User: Which surface of the target does this nanobody cover? The target is preprotein translocase subunit SecA from Bacteroidota, possibly a single domain of it.

Target sequence: MLENSCYCCSGKAFEICCQPFLRGNRTPLIPEELMRSRYTAYVLANVDYLLETTLPSKRELYSRREIERWAKNSHWQKLEIIETEENIVMFKAYYRDKKLRPFVHYERSVFEQQEGKWYYADGTIIE

Starting nanobody: EVQLVESGGGVVQPGGSLRLSCVASRIDFDSAAMAWYRQTPGNQRDWLATITSGGNTRYADSVKGRFTVSRDNAKNTVYLQMNSLRPEDTALYYCRDIIKDYWGQGTLVTVSS

Co-folded model of the target and the binder:
């Protein structure tokens, strides 16, 4: 039985999966790694990591307070990677709100590379 | 400098209870994800429980139902309530900021008749 498995549902232990990215010891090498680490950041309510990994020119479009509220008020259950293609990741994030009502956040995320680092650039909600 | 200071360890009989505290200084505690670990001589530290900044908790199977992690952000403190203690729970207990990777120095718990 794998103790302390990574929140991103990769099947790996947290300490060798997302934790190195969150603490800054490693940089994600592909968009999927970045997406998994950002999901884990939501689970842990690590708002700094979410902003730091957002494309610098687009950070002003995001409210720190709104990100924090969603991260902290959600009971995150599961991440499912649906499809990856070059700089695109499609995923479903399953969560429940404070009243335990289930939701699925289905997103097509676009990532960009600047100076050798991947950043989250944009996302389209799929209904 | 960041300091995590555990306290509340001691000697207790099997079946007893203890509450450990970890007081954090010079960190943004409200945003921190905190965890408890324990270590016996010659072994790696074993993860026990995590509490996120939003208050969500996760436990190792070996302590689920017996241990409860909680936090008091006004006191910059994370707690580990340990009930139904067993001799195999004897260990040095550490708290950790799992994002910034800071560790306390540990507090000893001995469960012995």
């Amino acid at each position: 039985m794998l103790e302390n498995s990574c929140y991103c549902c990769s099947g790996k232990a947290f300490e060798i999966c997302c934790q190195p990215f969150l603490r800054g010891n490693r940089t994600p090498l592909i968009p999927e790694e970045l997406m998994r680490s950002r999901y884990t950041a939501y689970v842990l309510a690590n708002v700094d990591y979410l902003l730091e990994t957002t494309l610098p020119s687009k950070r002003e479009l995001y409210s720190r307070r709104e990100i924090e509220r969603w991260a902290k008020n959600s009971h995150w259950q599961k991440l499912e990677i649906i499809e990856t293609e070059e700089n695109i990741v499609m995923f479903k994030a399953y969560y429940r709100d404070k009243k335990l009502r289930p939701f699925v956040h289905y997103e097509r995320s676009v990532f960009e590379q600047q100076e050798g680092k991947w950043y989250y650039a944009d996302g389209t909600i799929i209904e | 400098e960041v300091q995590l200071v555990e306290s509340g360890g001691g000697v207790v009989q099997p079946g007893g209870s203890l509450r450990l505290s970890c007081v954090a200084s010079r960190i943004d505690f409200d945003s921190a994800a905190m965890a408890w670990y324990r270590q016996t001589p010659g072994n790696q530290r074993d993860w026990l429980a995590t509490i996120t900044s939003g208050g969500n908790t996760r436990y190792a199977d070996s302590v689920k139902g017996r241990f409860t992690v909680s936090r008091d952000n006004a006191k910059n403190t994370v707690y580990l309530q340990m009930n139904s203690l067993r001799p195999e729970d004897t260990a040095l207990y550490y708290c950790r900021d799992i994002i910034k990777d800071y560790w306390g120095q540990g507090t000893l718990v001995t469960v012995s008749s």

Reply: It covers a patch of loops and helices, where the target's hydrophobic Y7, F14 and L44 are bordered by polar residues such as N4, E15, R23 and K72. The binder's CDR1 and CDR2 meet target L44, while CDR2 also reaches the target's N-terminal loop. CDR3 lies against target F14, L44 and R23.

All the structures and binding outcomes here are computed, with none measured. Residues are numbered sequentially along each chain, without an antibody numbering scheme. Each trial is compared with the parent, meaning the best design so far.

User: What does T50M+D101Y do in the first trial?

Reply: Predicted binding is far weaker. In the parent, T50 in CDR2 only grazes target Y7, while D101 in CDR3 forms a salt bridge with target R23. The variant has no reliable pose. Losing that charge pair is a plausible cost, but the methionine may share the blame.

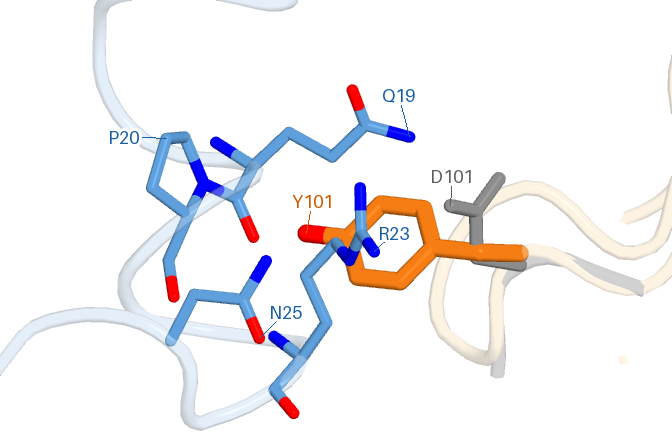
D101Y laid onto the parent's pose near target Q19 and R23, with the old side chain gray, the new one orange and target residues blue. The close-ups each come from a single predicted structure, whose polar contacts are dashed; the discussion ignores those that don't recur across predictions.

User: And G54Q, in CDR2?

Reply: Computed binding is about level, so the parent stays. The glycine hardly reaches target K72, whereas glutamine rests against it and hydrogen-bonds to the backbone of target S74. These added contacts bring no clear benefit, perhaps because ordering a flexible polar side chain offsets them.

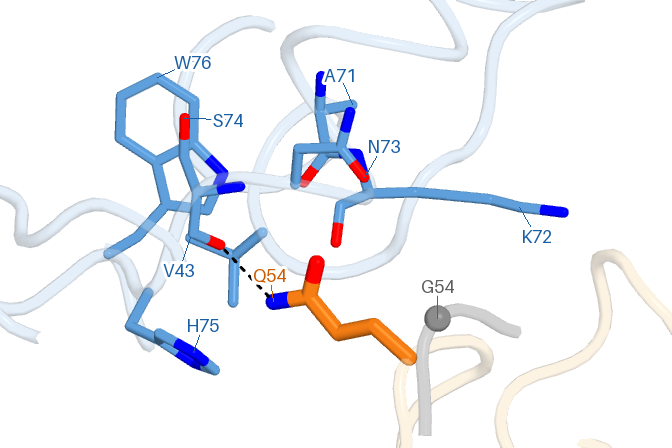
G54Q beside target K72 and S74.

User: How does S31L fare in CDR1?

Reply: It scores below the parent. Serine lightly brushes target A45, and leucine lies against target E68 instead. A hydrophobic group beside a carboxylate may displace water without offering a polar partner in return.

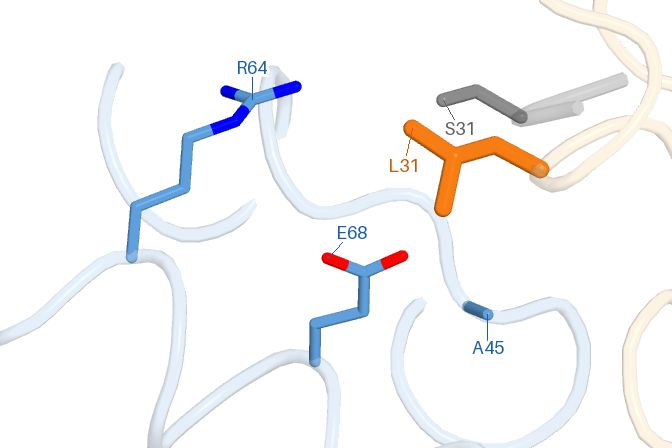
S31L with target A45, R64 and E68.

User: What about A32S+N56R+R58M?

Reply: That is a large predicted loss. In the parent, A32 in CDR1 has no stable target contact. In CDR2, N56 hydrogen-bonds to target H75, and R58 bonds to target N4 and S5 while leaning on Y7. Methionine cannot reproduce those arginine bonds, but with three changes and no dependable pose, the cause remains open.

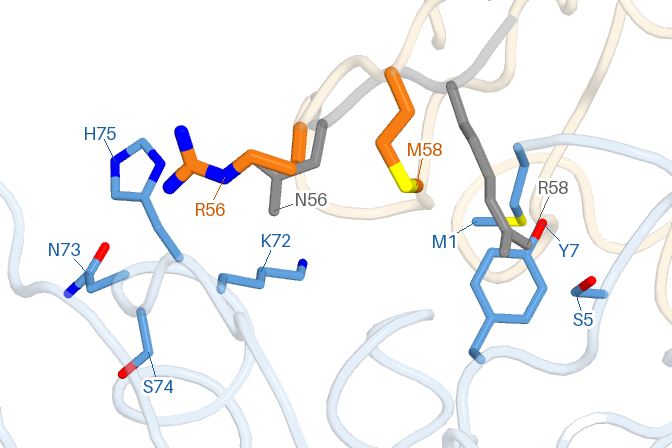
R58M and N56R with target S5, Y7, S74 and H75.

User: What happens with D30S?

Reply: Predicted binding is essentially unchanged. Aspartate and serine both just skim target K72 from this CDR1 position, so the charge seems to contribute little. Elsewhere, binder R58 loses a hydrogen bond to target S5 without an evident penalty.

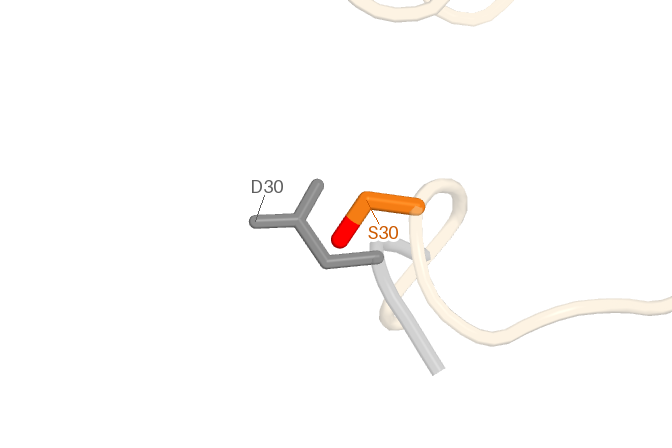
D30S, with no target residue near enough to draw.

User: And D30I at the same position?

Reply: It also scores level with the parent, and D30 stays. Isoleucine has the same marginal contact with target K72, and the same bond from binder R58 disappears. Acidic, small polar and hydrophobic residues all fare alike, suggesting that this side chain is peripheral.

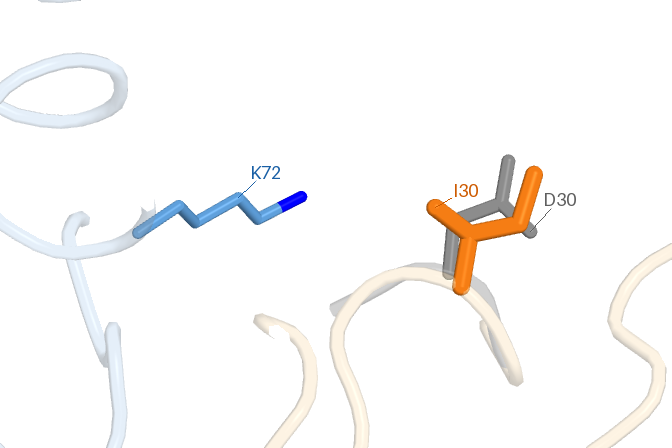
D30I near target K72.

User: What does N56L do?

Reply: Computed binding holds about steady, and the change is not kept. Asparagine's hydrogen bond to target H75 gives way to faint contacts with target V43 and W76. That bond appears dispensable, or the new hydrophobic contacts just compensate for it.

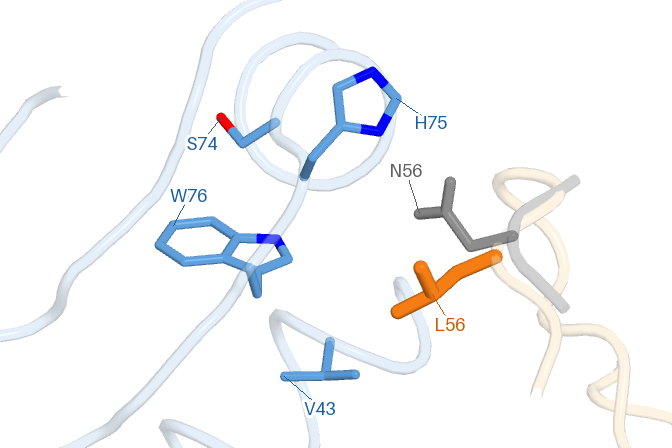
N56L among target V43, H75 and W76.

User: How about T52A+R58T, both in CDR2?

Reply: Predicted binding is far stronger, and this becomes the parent. Alanine keeps position 52 against target L44. Threonine at 58 gives up arginine's bonds to target N4 and S5 and scarcely reaches Y7.

Meanwhile, binder T50 now packs against target Y7 and hydrogen-bonds to it, binder S53 gains a bond to the backbone of target A45, and binder D61 no longer sits near the like charge of target E3. Smaller side chains may let CDR2 settle more closely, though this trial cannot separate the two changes.

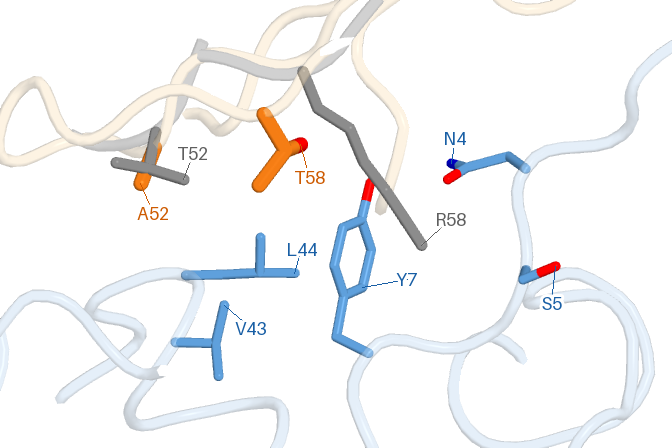
R58T and T52A with target N4, S5, Y7 and L44.

User: What comes of S53R+G54S?

Reply: Computed binding goes down sharply. The parent's S53 hydrogen-bonds to the backbone of target L44 and A45, and its G54 lies just within reach of target A45 and K72. The variant cannot be placed with confidence. Arginine may be too bulky for this close approach, or the turn may miss glycine's flexibility.

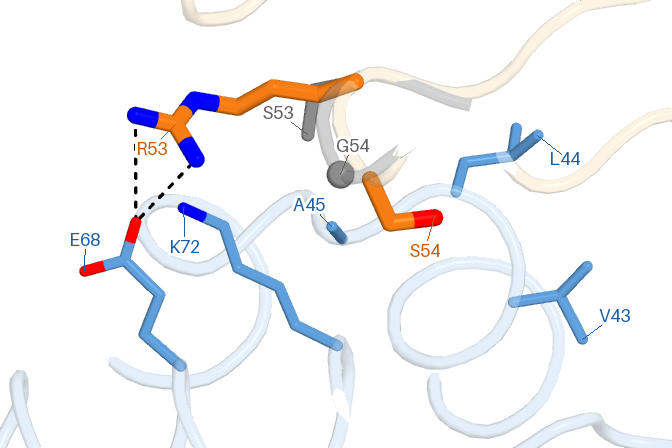
S53R and G54S near target L44, A45 and K72.

User: And A52P+S53L+N56D?

Reply: It scores far below the parent. Proline still touches target L44, but leucine at 53 trades serine's backbone bonds for packing against target K72. Position 56 switches its hydrogen bond from the backbone of target S74 to H75, and binder G55 gains a backbone bond to target K72. The lost serine bonds may outweigh these additions, although no change is isolated.

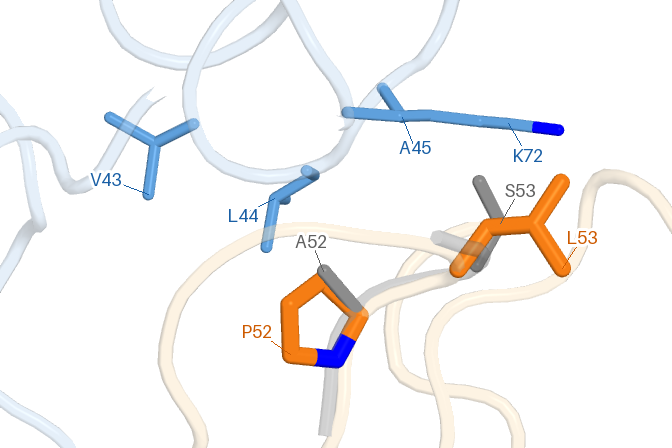
S53L and A52P with target L44, A45 and K72.

User: What does T58M give?

Reply: A predicted gain, and it is carried forward. Where threonine barely reaches target Y7, methionine lies against both Y7 and V43. Its long, flexible, nonpolar chain seems to suit that hydrophobic surface, even though binder I99 loses its contact with target L44.

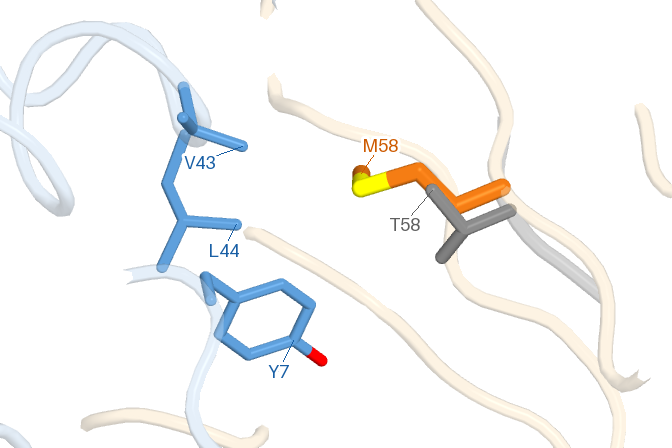
T58M with target Y7, V43 and L44.

User: How does N56W compare?

Reply: Predicted binding is weaker. In this parent, N56 hydrogen-bonds to the backbone of target K72 and S74. Tryptophan keeps those bonds and adds packing against target S74 and H75. Binder Y37 also gains a bond to target E15, and binder D101 packs against target R23. The contacts do not explain the loss.

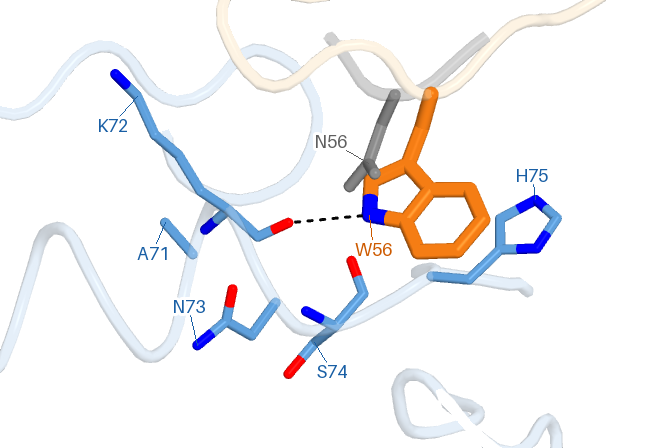
N56W beside target K72, S74 and H75.

User: What about A52T, restoring the starting residue?

Reply: Computed binding goes down. Either residue contacts target L44, but with threonine, binder S53 loses its bonds to the backbone of target L44 and A45. New contacts from binder I99 to target L44 and N46 do not make up the difference. This single change supports alanine at 52, probably because the branched threonine makes its neighbor harder to seat.

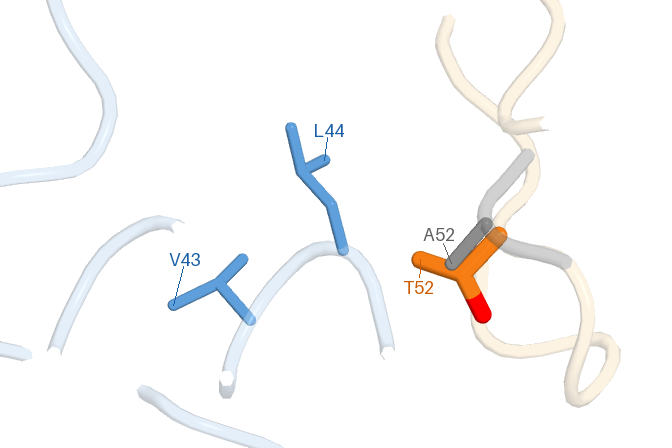
A52T next to target V43 and L44.

User: And S53G+G54N?

Reply: The pair scores below the parent. Glycine at 53 loses the bonds to the target backbone and only grazes L44, while asparagine at 54 makes fuller contact with target A45 and K72. This again suggests that the serine hydroxyl matters, though the asparagine could carry its own cost.

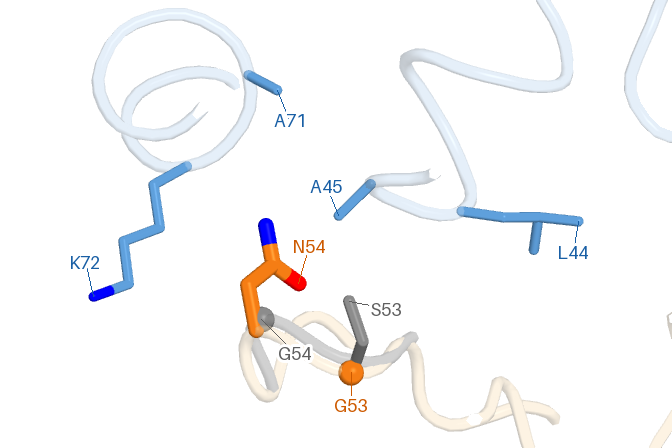
G54N and S53G with target L44, A45 and K72.

User: What is the result of S53T+I98N+D101E?

Reply: A large predicted loss. In the parent's CDR3, I98 nestles against target Y7, F14 and L44, and D101 pairs with target R23. No trustworthy pose emerges for the variant. Polar asparagine looks poorly suited to that hydrophobic cluster, but the extra methyl at 53 or the longer acid at 101 could also disturb the fit.

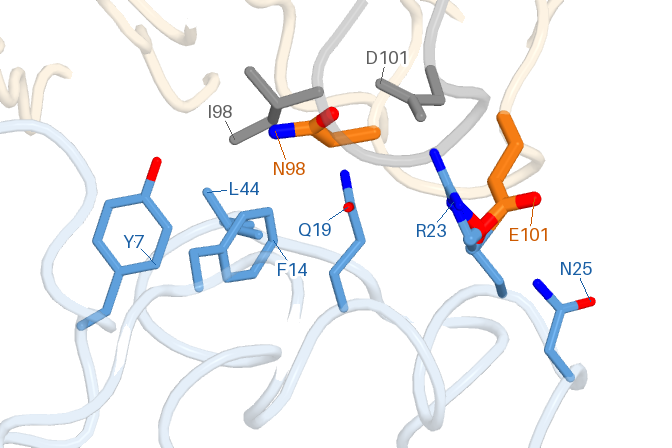
I98N and D101E with target Y7, F14, R23 and L44.

User: How does A33N do in CDR1?

Reply: Predicted binding is weaker. Asparagine sits against target L44 as alanine does, but forms no new hydrogen bond, and binder S53 loses its bond to the backbone of target A45. In this pose, the larger side chain may nudge CDR2 while leaving its own amide without a target partner.

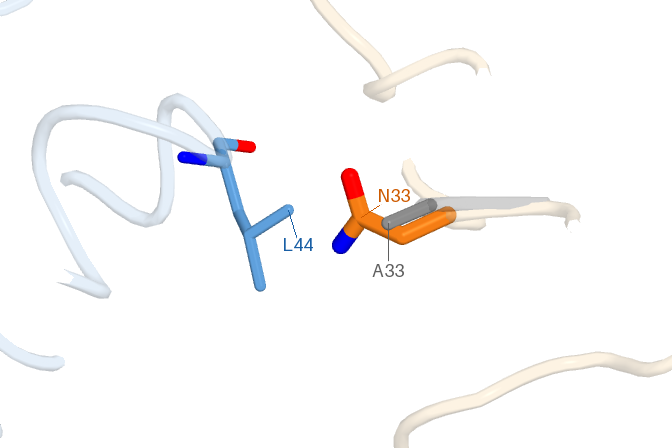
A33N beside target L44.

User: What about N56L+I98V+I99R?

Reply: Computed binding goes down steeply. The variant's pose is uncertain, so only the parent's contacts offer clues. Valine shortens I98 at the target's hydrophobic cluster, arginine puts a charge where I99 meets target L22, and leucine removes the amide of N56 near target K72 and S74. N56L alone is neutral in an earlier parent, which points tentatively to the CDR3 changes.

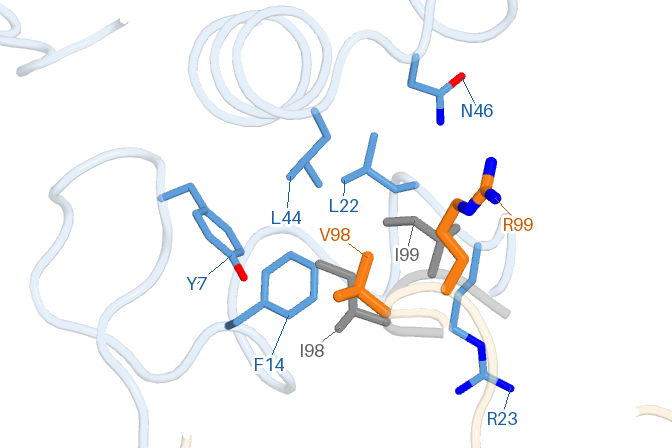
I99R and I98V laid onto the parent's pose, near target Y7, F14, L22 and L44.

User: What does A33N+M58R+R96S do?

Reply: It scores above the parent and replaces it. The pose shifts, and binder N33 now hydrogen-bonds to the backbone of target L44. Binder R58 bonds to target N4 and the S5 backbone while resting on Y7. In CDR3, serine at 96 gives up arginine's salt bridge to target E15, but I98 gains a backbone bond to target R23, and D101 packs against that same arginine.

The predicted gain comes despite binder T50 leaving target Y7, binder A52 leaving target L44, and binder D61 returning near target E3. Since A33N alone is a loss, its effect appears to depend on the pose, and no single change can take the credit.

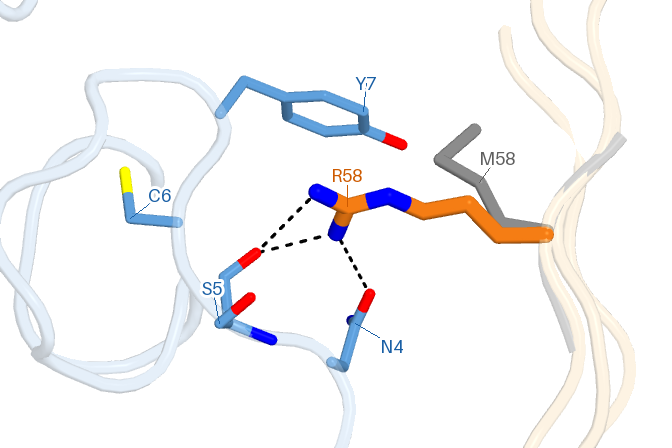
M58R, with the old binder laid onto the new pose, near target N4, S5 and Y7.

User: And R58L?

Reply: Predicted binding is far weaker. Leucine keeps contact with target Y7 but cannot make the bonds to target N4 and S5. The pose shifts again, restoring binder A52 against target L44 and separating binder D61 from target E3, yet neither compensates. This parent seems to rely on arginine's polar reach, although earlier parents manage with threonine or methionine.

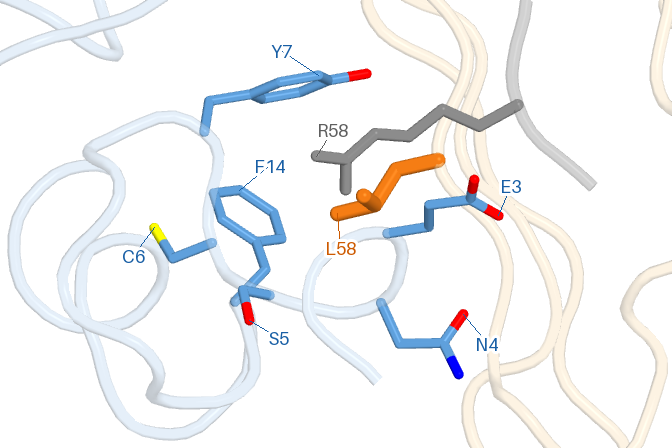
R58L with target E3, N4, S5 and Y7.

User: Which design is best overall?

Reply: The one from the A33N+M58R+R96S trial: EVQLVESGGGVVQPGGSLRLSCVASRIDFDSANMAWYRQTPGNQRDWLATIASGGNTRYADSVKGRFTVSRDNAKNTVYLQMNSLRPEDTALYYCSDIIKDYWGQGTLVTVSS

With position 58 back to arginine, it differs from the start by A33N+T52A+R96S. Its predicted binding is far stronger than the start's, and its interface is modelled with confidence.

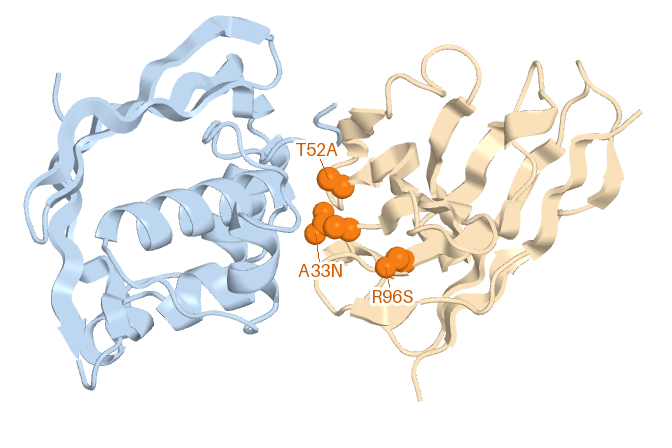
The final complex, with the target pale blue, the binder pale orange and side chains that differ from the start as orange spheres.

User: What does this target want from a binder?

Reply: The predictions favor hydrogen bonds to the backbone of target L44, from a serine at binder position 53 and, in the final pose, an asparagine at 33, with a small alanine at 52. In CDR3, they favor keeping hydrophobic I98 and I99 against target F14 and L22, and acidic D101 beside target R23, though that evidence comes from combined changes. Binder position 58 does best with a long side chain that reaches target Y7: methionine in one pose, and in the final pose arginine, which also bonds to target N4 and S5.

They disfavor added bulk at binder positions 52 and 53, polar replacements at 98 and 99, leucine at 31, tryptophan at 56 and, in the final pose, leucine at 58. The single changes tried at 30, 54 and 56 bring no predicted gain, even when they add contacts.